Engineer: A tyrosine, with its broad ring and polar tip, stands out on one strand of this site. The target is a GIY-YIG nuclease family protein from a Chromatiales bacterium, possibly just one domain of it.

The target sequence is MPVSQPLSSDPGTYALIMSCRKSSRLAVGKLGNMMLQPGFYIYVGSALGPGGIKARVSRHRRRNKKLHWHIDYLRRQTALIETWTMTGTINHEHAWAAALTKKYVTACNRFGASDCRCSSHLFYTAIRPSPDIIDALCCDIDSRLEVKIF

The starting binder, a 70-residue minibinder, is SPEELREALERLAILILQELGGRAQRALLRYDRAIKRGASPEVIARREAEFERAKARNERMFERFQEIFR

The predicted pose of the binder on its target:
Amino acid sequence: MPVSQPLSSDPGTYALIMSCRKSSRLAVGKLGNMMLQPGFYIYVGSALGPGGIKARVSRHRRRNKKLHWHIDYLRRQTALIETWTMTGTINHEHAWAAALTKKYVTACNRFGASDCRCSSHLFYTAIRPSPDIIDALCCDIDSRLEVKIF
Amino acid sequence: SPEELREALERLAILILQELGGRAQRALLRYDRAIKRGASPEVIARREAEFERAKARNERMFERFQEIFR
């Protein structure tokens, strides 16, 4: 996907917006087969290590890579149409996931959530999602925080 | 309000598609189990047909909602 501006190398929180037009069978390692249904998926993550958001999101943009995470299997079967980012050294991944549960539905129990108490970091909607609920959350935390869309 | 009505319809679309998707997922699981258990060719074919129908219904409904919310 073309990007109108460069991704930040700063640490931060991000969401991957993916589209799926056709149902597909998805083998997710030891989880077995699941059906990826038509619609839009939101995957929330953080990039607090070396290379920040740019390094992590660039890896997710690649489709041909060694499959390490649940999200890697999903990216093989979806189109990445948009990315939401917010720079900062505080990890907001769980806050974003919690906010998204207010508007969207968890798509796969425990997907990407092995190290937290969240039910899932993957969400589903039938309509192209908007960052509005994340914008509102960020404004509540600190009005200077800004969600950038790529 | 018109905005509230649209939001309600979008929530309804999500619920409908989640239900149809759940039906398709359960049909897929039954098909996979039939294969693993070595069920008869007739049972396997029935489970596959059930899955394909559930899958197709989900895809058609998604396309309808994309037309409505275009």

How should I read the comparisons?

Analyst: Every structure and every change in binding here is computed, not measured. Each step is compared with the template, meaning the best design so far. That begins as the starting binder, which the model cannot place on the target with confidence.

Engineer: Would E10Q, in the binder's first helix, be expected to outcompete the template?

Analyst: Plausibly not; they look evenly matched. Glutamine removes the negative charge while keeping the size, but neither version has a reliable pose, so there are no contacts to interpret. Glu10 stays.

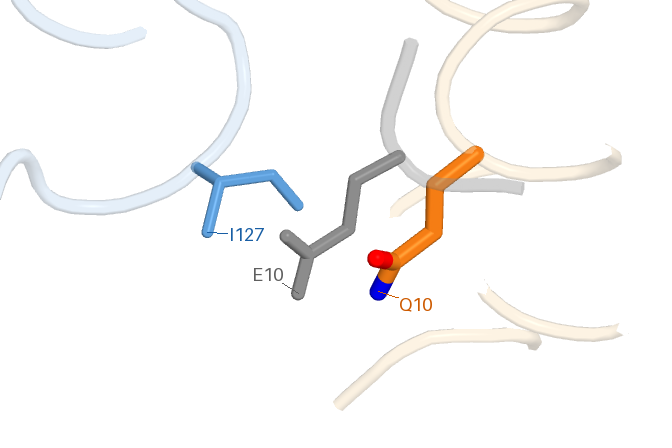
E10Q near target Ile127, with the old side chain gray, the new one orange and target residues blue. The close-ups each come from a single predicted structure, whose polar contacts are dashed; the discussion ignores those that don't recur across predictions.

Engineer: Does K55M, in the second helix, weaken the predicted interaction?

Analyst: No, the modelled interaction tightens, and a credible pose emerges. Binder Met55 lies against target Ser23, Ser24 and Met35, and its backbone hydrogen-bonds to Ser23. Methionine has roughly lysine's reach without the charge, which probably suits the nonpolar side chain of Met35. K55M joins the template.

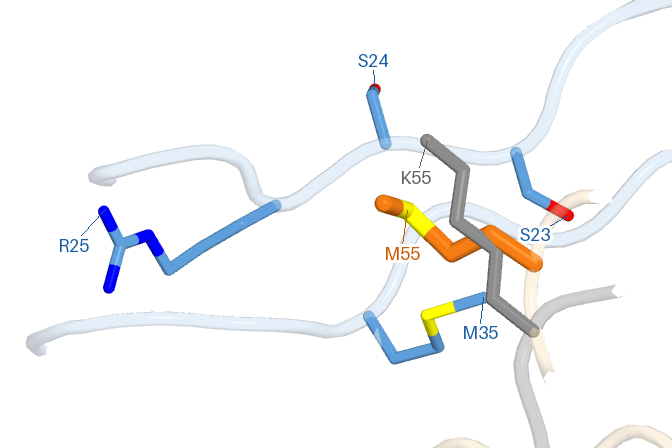
K55M with target Ser23, Ser24, Arg25 and Met35.

Engineer: Weaker or stronger in the model: the binder with Q25M, in the first helix?

Analyst: Weaker. Binder Gln25 only grazes target Met35, whereas methionine packs against it, but binder Leu28 loses its own contact with Met35. The new packing may not repay that rearrangement or the loss of a polar amide. Gln25 remains.

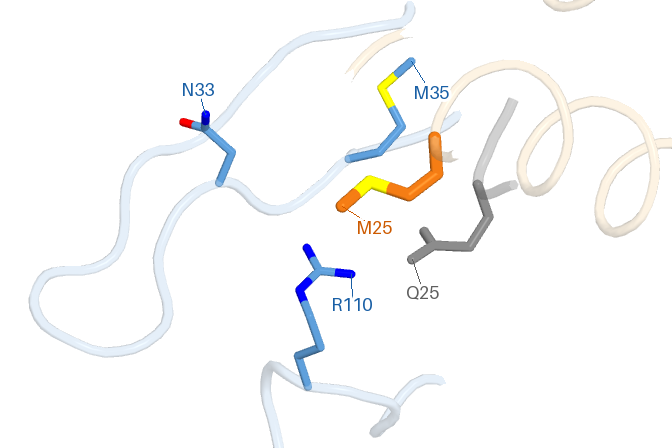
Q25M with target Asn33, Met35 and Arg110.

Engineer: Does E10F strengthen predicted binding?

Analyst: No, it is predicted to get much weaker. In the template, binder Glu10 rests against target Ile127; with phenylalanine there, the model no longer settles on a pose. A ring might seem a natural partner for isoleucine, but perhaps it is too bulky here. The mutation is dropped.

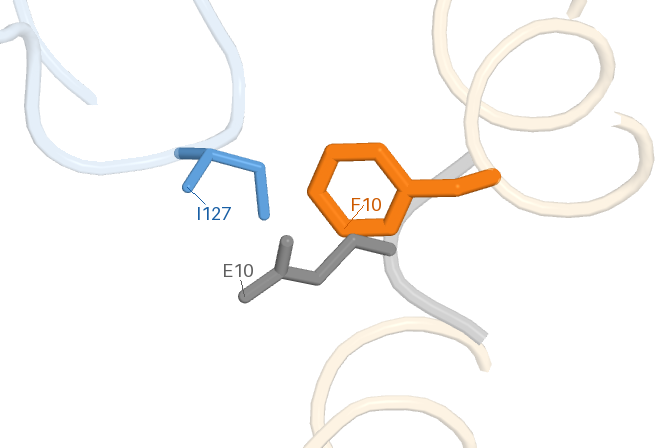
E10F beside target Ile127.

Engineer: Would the I14M variant, another first-helix change, beat the template?

Analyst: No, it is predicted to lose. Binder Ile14 contacts target Ile127, while methionine reaches Val105 and Thr125 instead. Elsewhere, binder Gln25 gains packing on target Met35 and Leu28 loses it. The longer side chain may shift how the helix sits, and the template keeps Ile14.

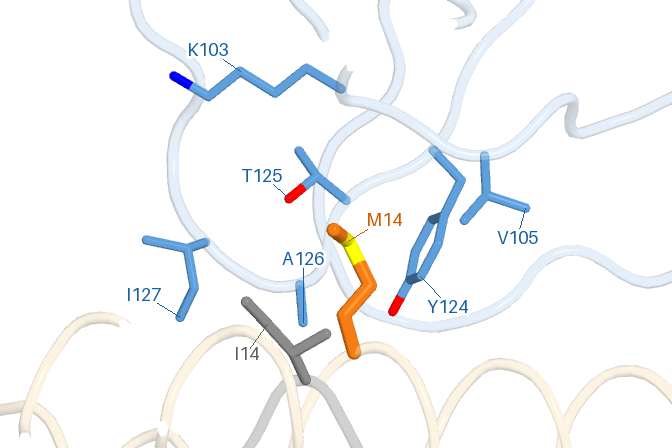
I14M with target Val105, Thr125, Ile127 and their neighbours.

Engineer: Does F69K, near the end of the second helix, weaken the modelled interaction?

Analyst: Yes, the prediction is weaker. Binder Phe69 covers target Ile127, and lysine finds no lasting partner. A new hydrogen bond from binder Asn58 to target Gln37 apparently does not make up for the lost hydrophobic contact. Phe69 is retained.

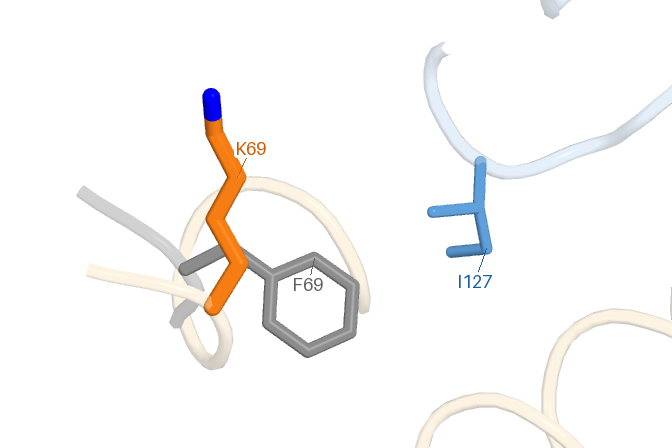
F69K beside target Ile127.

Engineer: With L17M in the first helix, is predicted binding weaker or stronger?

Analyst: Stronger. Like leucine, binder Met17 touches target Ala126 and makes a backbone hydrogen bond to Gln37, but it also reaches Tyr124. Its longer, flexible side chain probably fits well against that ring. Binder Gln25 also gains packing on target Met35. L17M is carried forward alongside K55M.

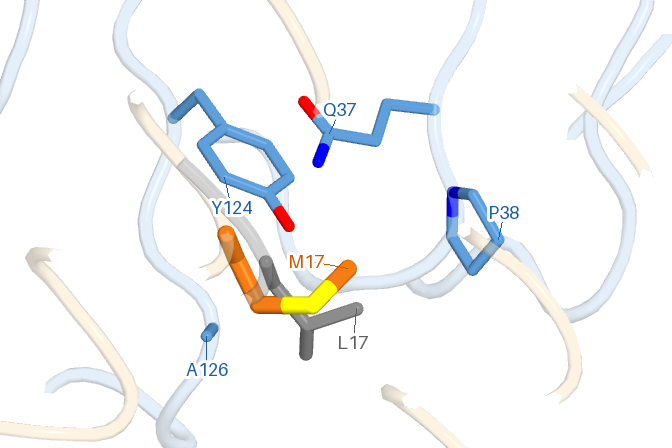
L17M with target Gln37, Pro38, Tyr124 and Ala126.

Engineer: Do I14S and M17Y together strengthen binding in the model?

Analyst: No, computed binding gets far weaker. The template has binder Ile14 on target Ile127 and binder Met17 against Gln37, Tyr124 and Ala126; the double mutant has no dependable pose. Tyrosine could crowd the space methionine fills, and serine gives up hydrophobic surface, but this step cannot separate those effects. The pair is set aside.

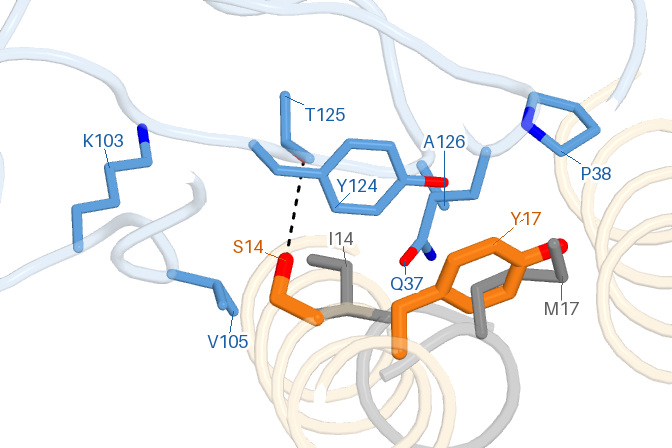
I14S and M17Y with target Gln37, Val105, Tyr124, Thr125 and Ala126.

Engineer: Would a variant with M17V and L20M, both in the first helix, outcompete the template?

Analyst: No, it is expected to lose by a wide margin. Binder Val17 still touches target Tyr124 and Ala126, but the backbone hydrogen bond to Gln37 disappears. Binder Leu20 brushes Gln37, whereas Met20 makes no consistent contact, and binder Gln25 comes off target Met35. Valine is short and less comfortable in a helix, which may matter, though either mutation could be responsible. Neither is kept.

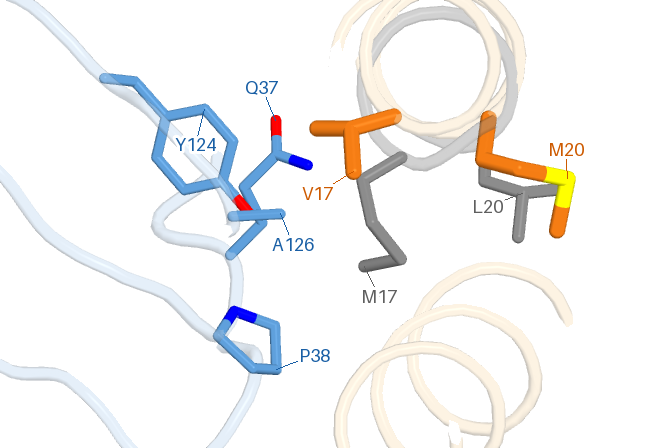
M17V and L20M with target Gln37, Pro38, Tyr124 and Ala126.

Engineer: Do L28F and D32N, farther along that helix, weaken the predicted interaction?

Analyst: No, it is essentially unaffected in the model. Binder Phe28 keeps leucine's contacts with target Arg25 and Asn33 but loses Met35. Binder Asp32 has a salt bridge to Arg25 and a hydrogen bond to Asn33, and asparagine holds neither. Binder Gln25 also loses its packing and hydrogen bond with target Met35. The contacts don't explain why these losses cost so little. The template is unchanged.

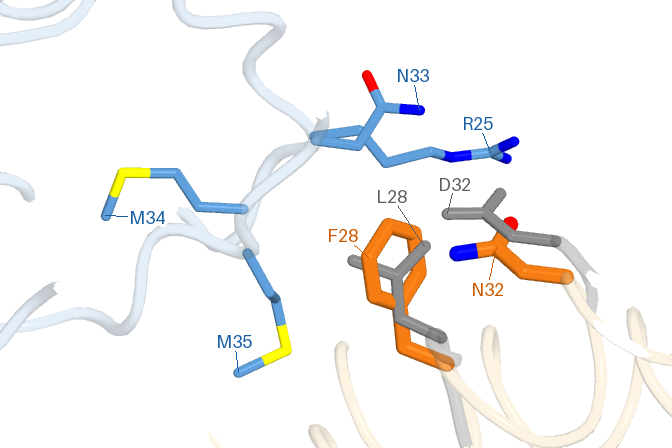
L28F and D32N with target Arg25, Asn33, Met34 and Met35.

Engineer: Weaker or stronger, by prediction: the binder with F62L, in the second helix?

Analyst: Much weaker. Binder Phe62 lies over target Pro38 and Gly39, while leucine touches Pro38 and Ala126. Proline and glycine offer a surface that a flat ring can cover closely, so being hydrophobic is probably not enough. Phe62 stays.

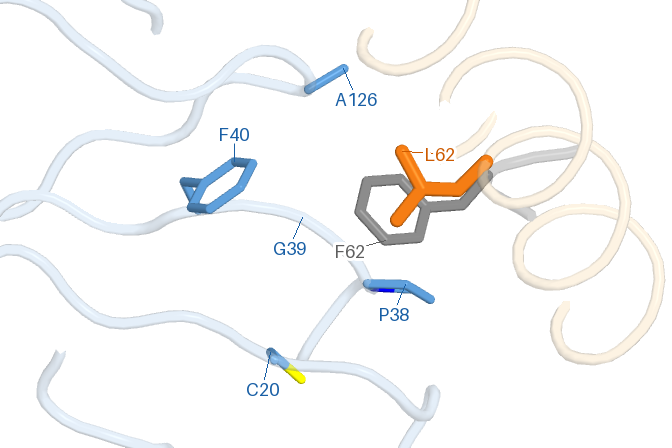
F62L with target Pro38, Gly39, Phe40 and Ala126.

Engineer: Does E59W, about a turn earlier, strengthen modelled binding?

Analyst: No, predicted binding falls sharply. Binder Glu59 sits against target Lys22 and Ser23 and hydrogen-bonds to the Ser23 backbone. Tryptophan trades all that for a hydrogen bond to the backbone of Arg21. A large, uncharged ring seems poorly suited to this polar, positively charged loop, and it is not adopted.

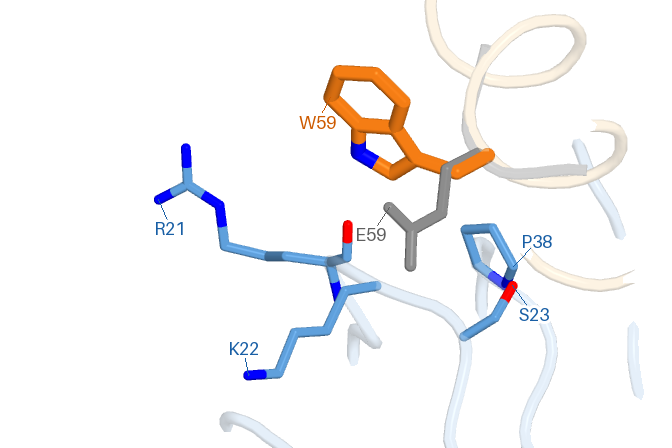
E59W with target Arg21, Lys22, Ser23 and Pro38.

Engineer: Would E59D be expected to outcompete the template?

Analyst: Yes, plausibly it would. Binder Asp59 preserves glutamate's contacts with target Lys22 and Ser23 and adds a hydrogen bond to the serine side chain. The shorter acid appears to put its carboxylate at a better distance. Meanwhile binder Asn58 gains a hydrogen bond to target Gln37, and binder Gln25 loses packing on target Met35. E59D enters the template.

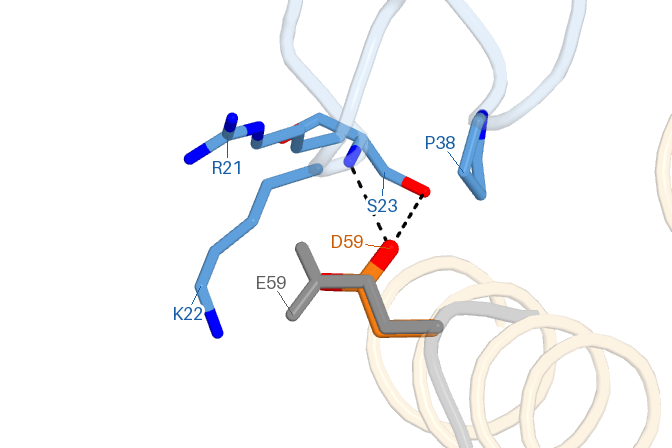
E59D with target Arg21, Lys22, Ser23 and Pro38.

Engineer: Do I14S and Q18L together weaken the computed interaction?

Analyst: No, it is predicted to tighten. Where binder Ile14 touches target Ile127, Ser14 nestles against Tyr124 and Thr125, hydrogen-bonding to Thr125 and the Ala126 backbone. Binder Leu18 keeps glutamine's contact with target Val105 and adds Tyr124.

Nearby, binder Glu7 meets target Lys103, binder Arg11 hydrogen-bonds to the target's Tyr104 backbone, and binder Leu15 reaches Val105. In exchange, binder Met17 loses packing on target Gln37 and Ala126, and the salt bridge from binder Asp32 to target Arg25 goes.

A small polar residue beside a nonpolar one may let this stretch of helix sit closer. The credit belongs to the pair, especially as I14S fares so differently with M17Y. Both mutations go into the template.

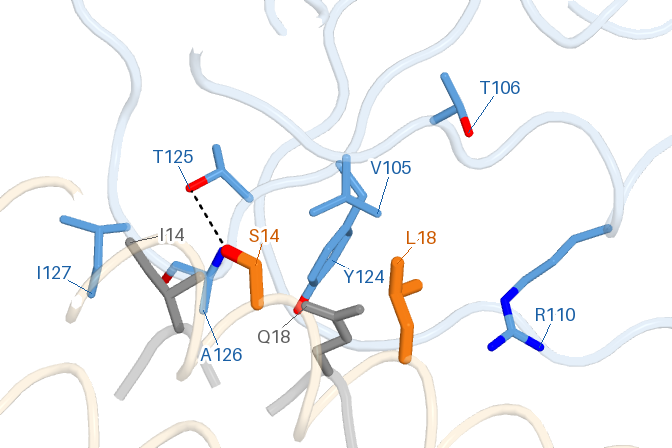
I14S and Q18L with target Val105, Tyr124, Thr125, Ala126 and Ile127.

Engineer: Is the binder with F62I predicted to be weaker or stronger?

Analyst: Weaker. Binder Phe62 now spans target Pro38, Gly39, Phe40 and Ala126, and isoleucine holds only Pro38. Binder Asn58 gains a hydrogen bond to target Ser23 but loses packing on Gln37, while binder Met55 loses its hydrogen bond to Ser23. Binder Gln25 leaves target Met34, and binder Glu7 comes near the like-charged target Asp132. As with leucine, a branched side chain seems unable to replace the ring, so Phe62 remains.

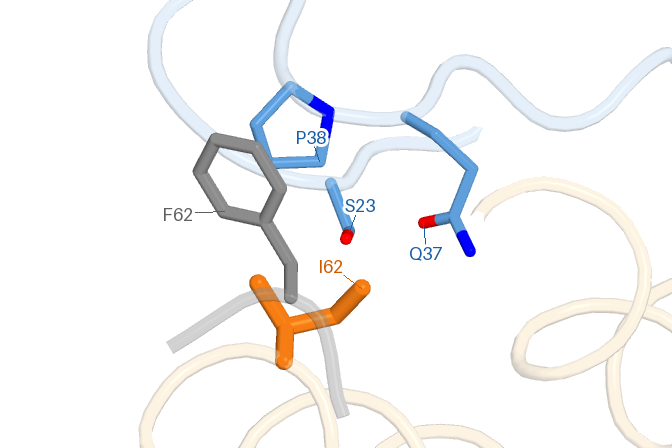
F62I with target Ser23, Gln37 and Pro38, the old binder laid onto the new pose.

Engineer: Does E7A, early in the first helix, strengthen predicted binding?

Analyst: No, modelled binding stays about the same. Binder Glu7 forms a salt bridge with target Lys103, which alanine only skims. Charge pairs at an interface's edge often contribute little because water competes for them, and that may apply here. The template keeps Glu7.

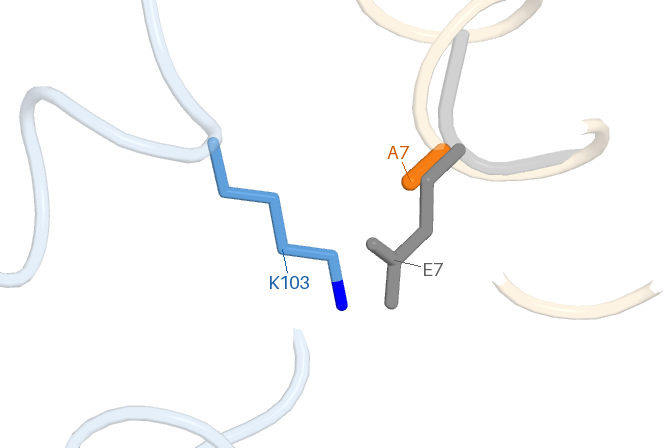
E7A beside target Lys103.

Engineer: Would the D32H variant outcompete the template?

Analyst: Plausibly not; the predictions are about level. Binder Asp32 hydrogen-bonds to target Asn33, whereas histidine makes only glancing contact with Arg25 and Asn33. Binder Asn58 also loses its hold on target Gln37. Together with the variant carrying D32N, this suggests position 32 is fairly tolerant. Asp32 stays.

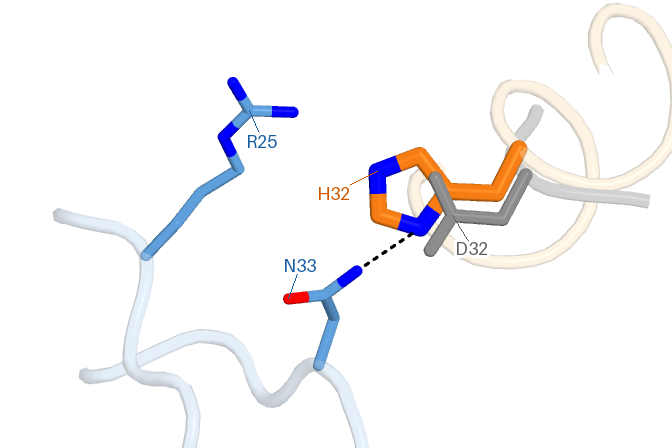
D32H with target Arg25 and Asn33.

Engineer: Which design comes out best overall?

Analyst: The one carrying I14S, L17M, Q18L, K55M and E59D. It is predicted to bind far better than the starting binder, with a confidently modelled interface.

Its sequence is SPEELREALERLASLIMLELGGRAQRALLRYDRAIKRGASPEVIARREAEFERAMARNDRMFERFQEIFR

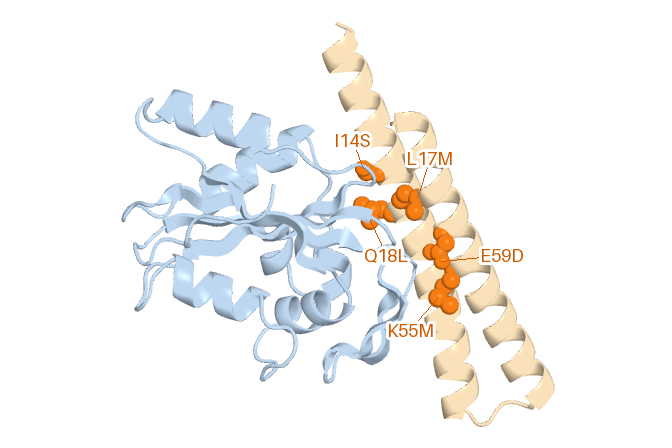
The whole final complex, with the target pale blue, the binder pale orange and the side chains that differ from the start as orange spheres.

Engineer: What does this target want from a binder?

Analyst: The predictions favor two helices with well-fitted nonpolar side chains and a few short polar ones. On the binder's first helix, flexible Met17 and nonpolar Leu18 meet target Tyr124, with Leu18 also on Val105. Small Ser14, favored in combination with Leu18, hydrogen-bonds to target Thr125 and Ala126. Farther along, binder Gln25 and Leu28 lie against the target strand from Asn33 to Met35.

On the second helix, the predictions favor uncharged Met55 against target Met35 and a short acid, Asp59, at the target's Lys22 and Ser23 loop. They also favor an aromatic ring at binder position 62 over target Pro38 and Gly39, and Phe69 covering target Ile127. The peripheral charges at binder positions 7 and 32 seem to matter little.

The model disfavors bulky rings at binder positions 10 and 59, methionine at 14 or 25, lysine at 55 or 69, and leucine or isoleucine at 62. Tyrosine and valine at 17 also look risky, though each appears only alongside another mutation.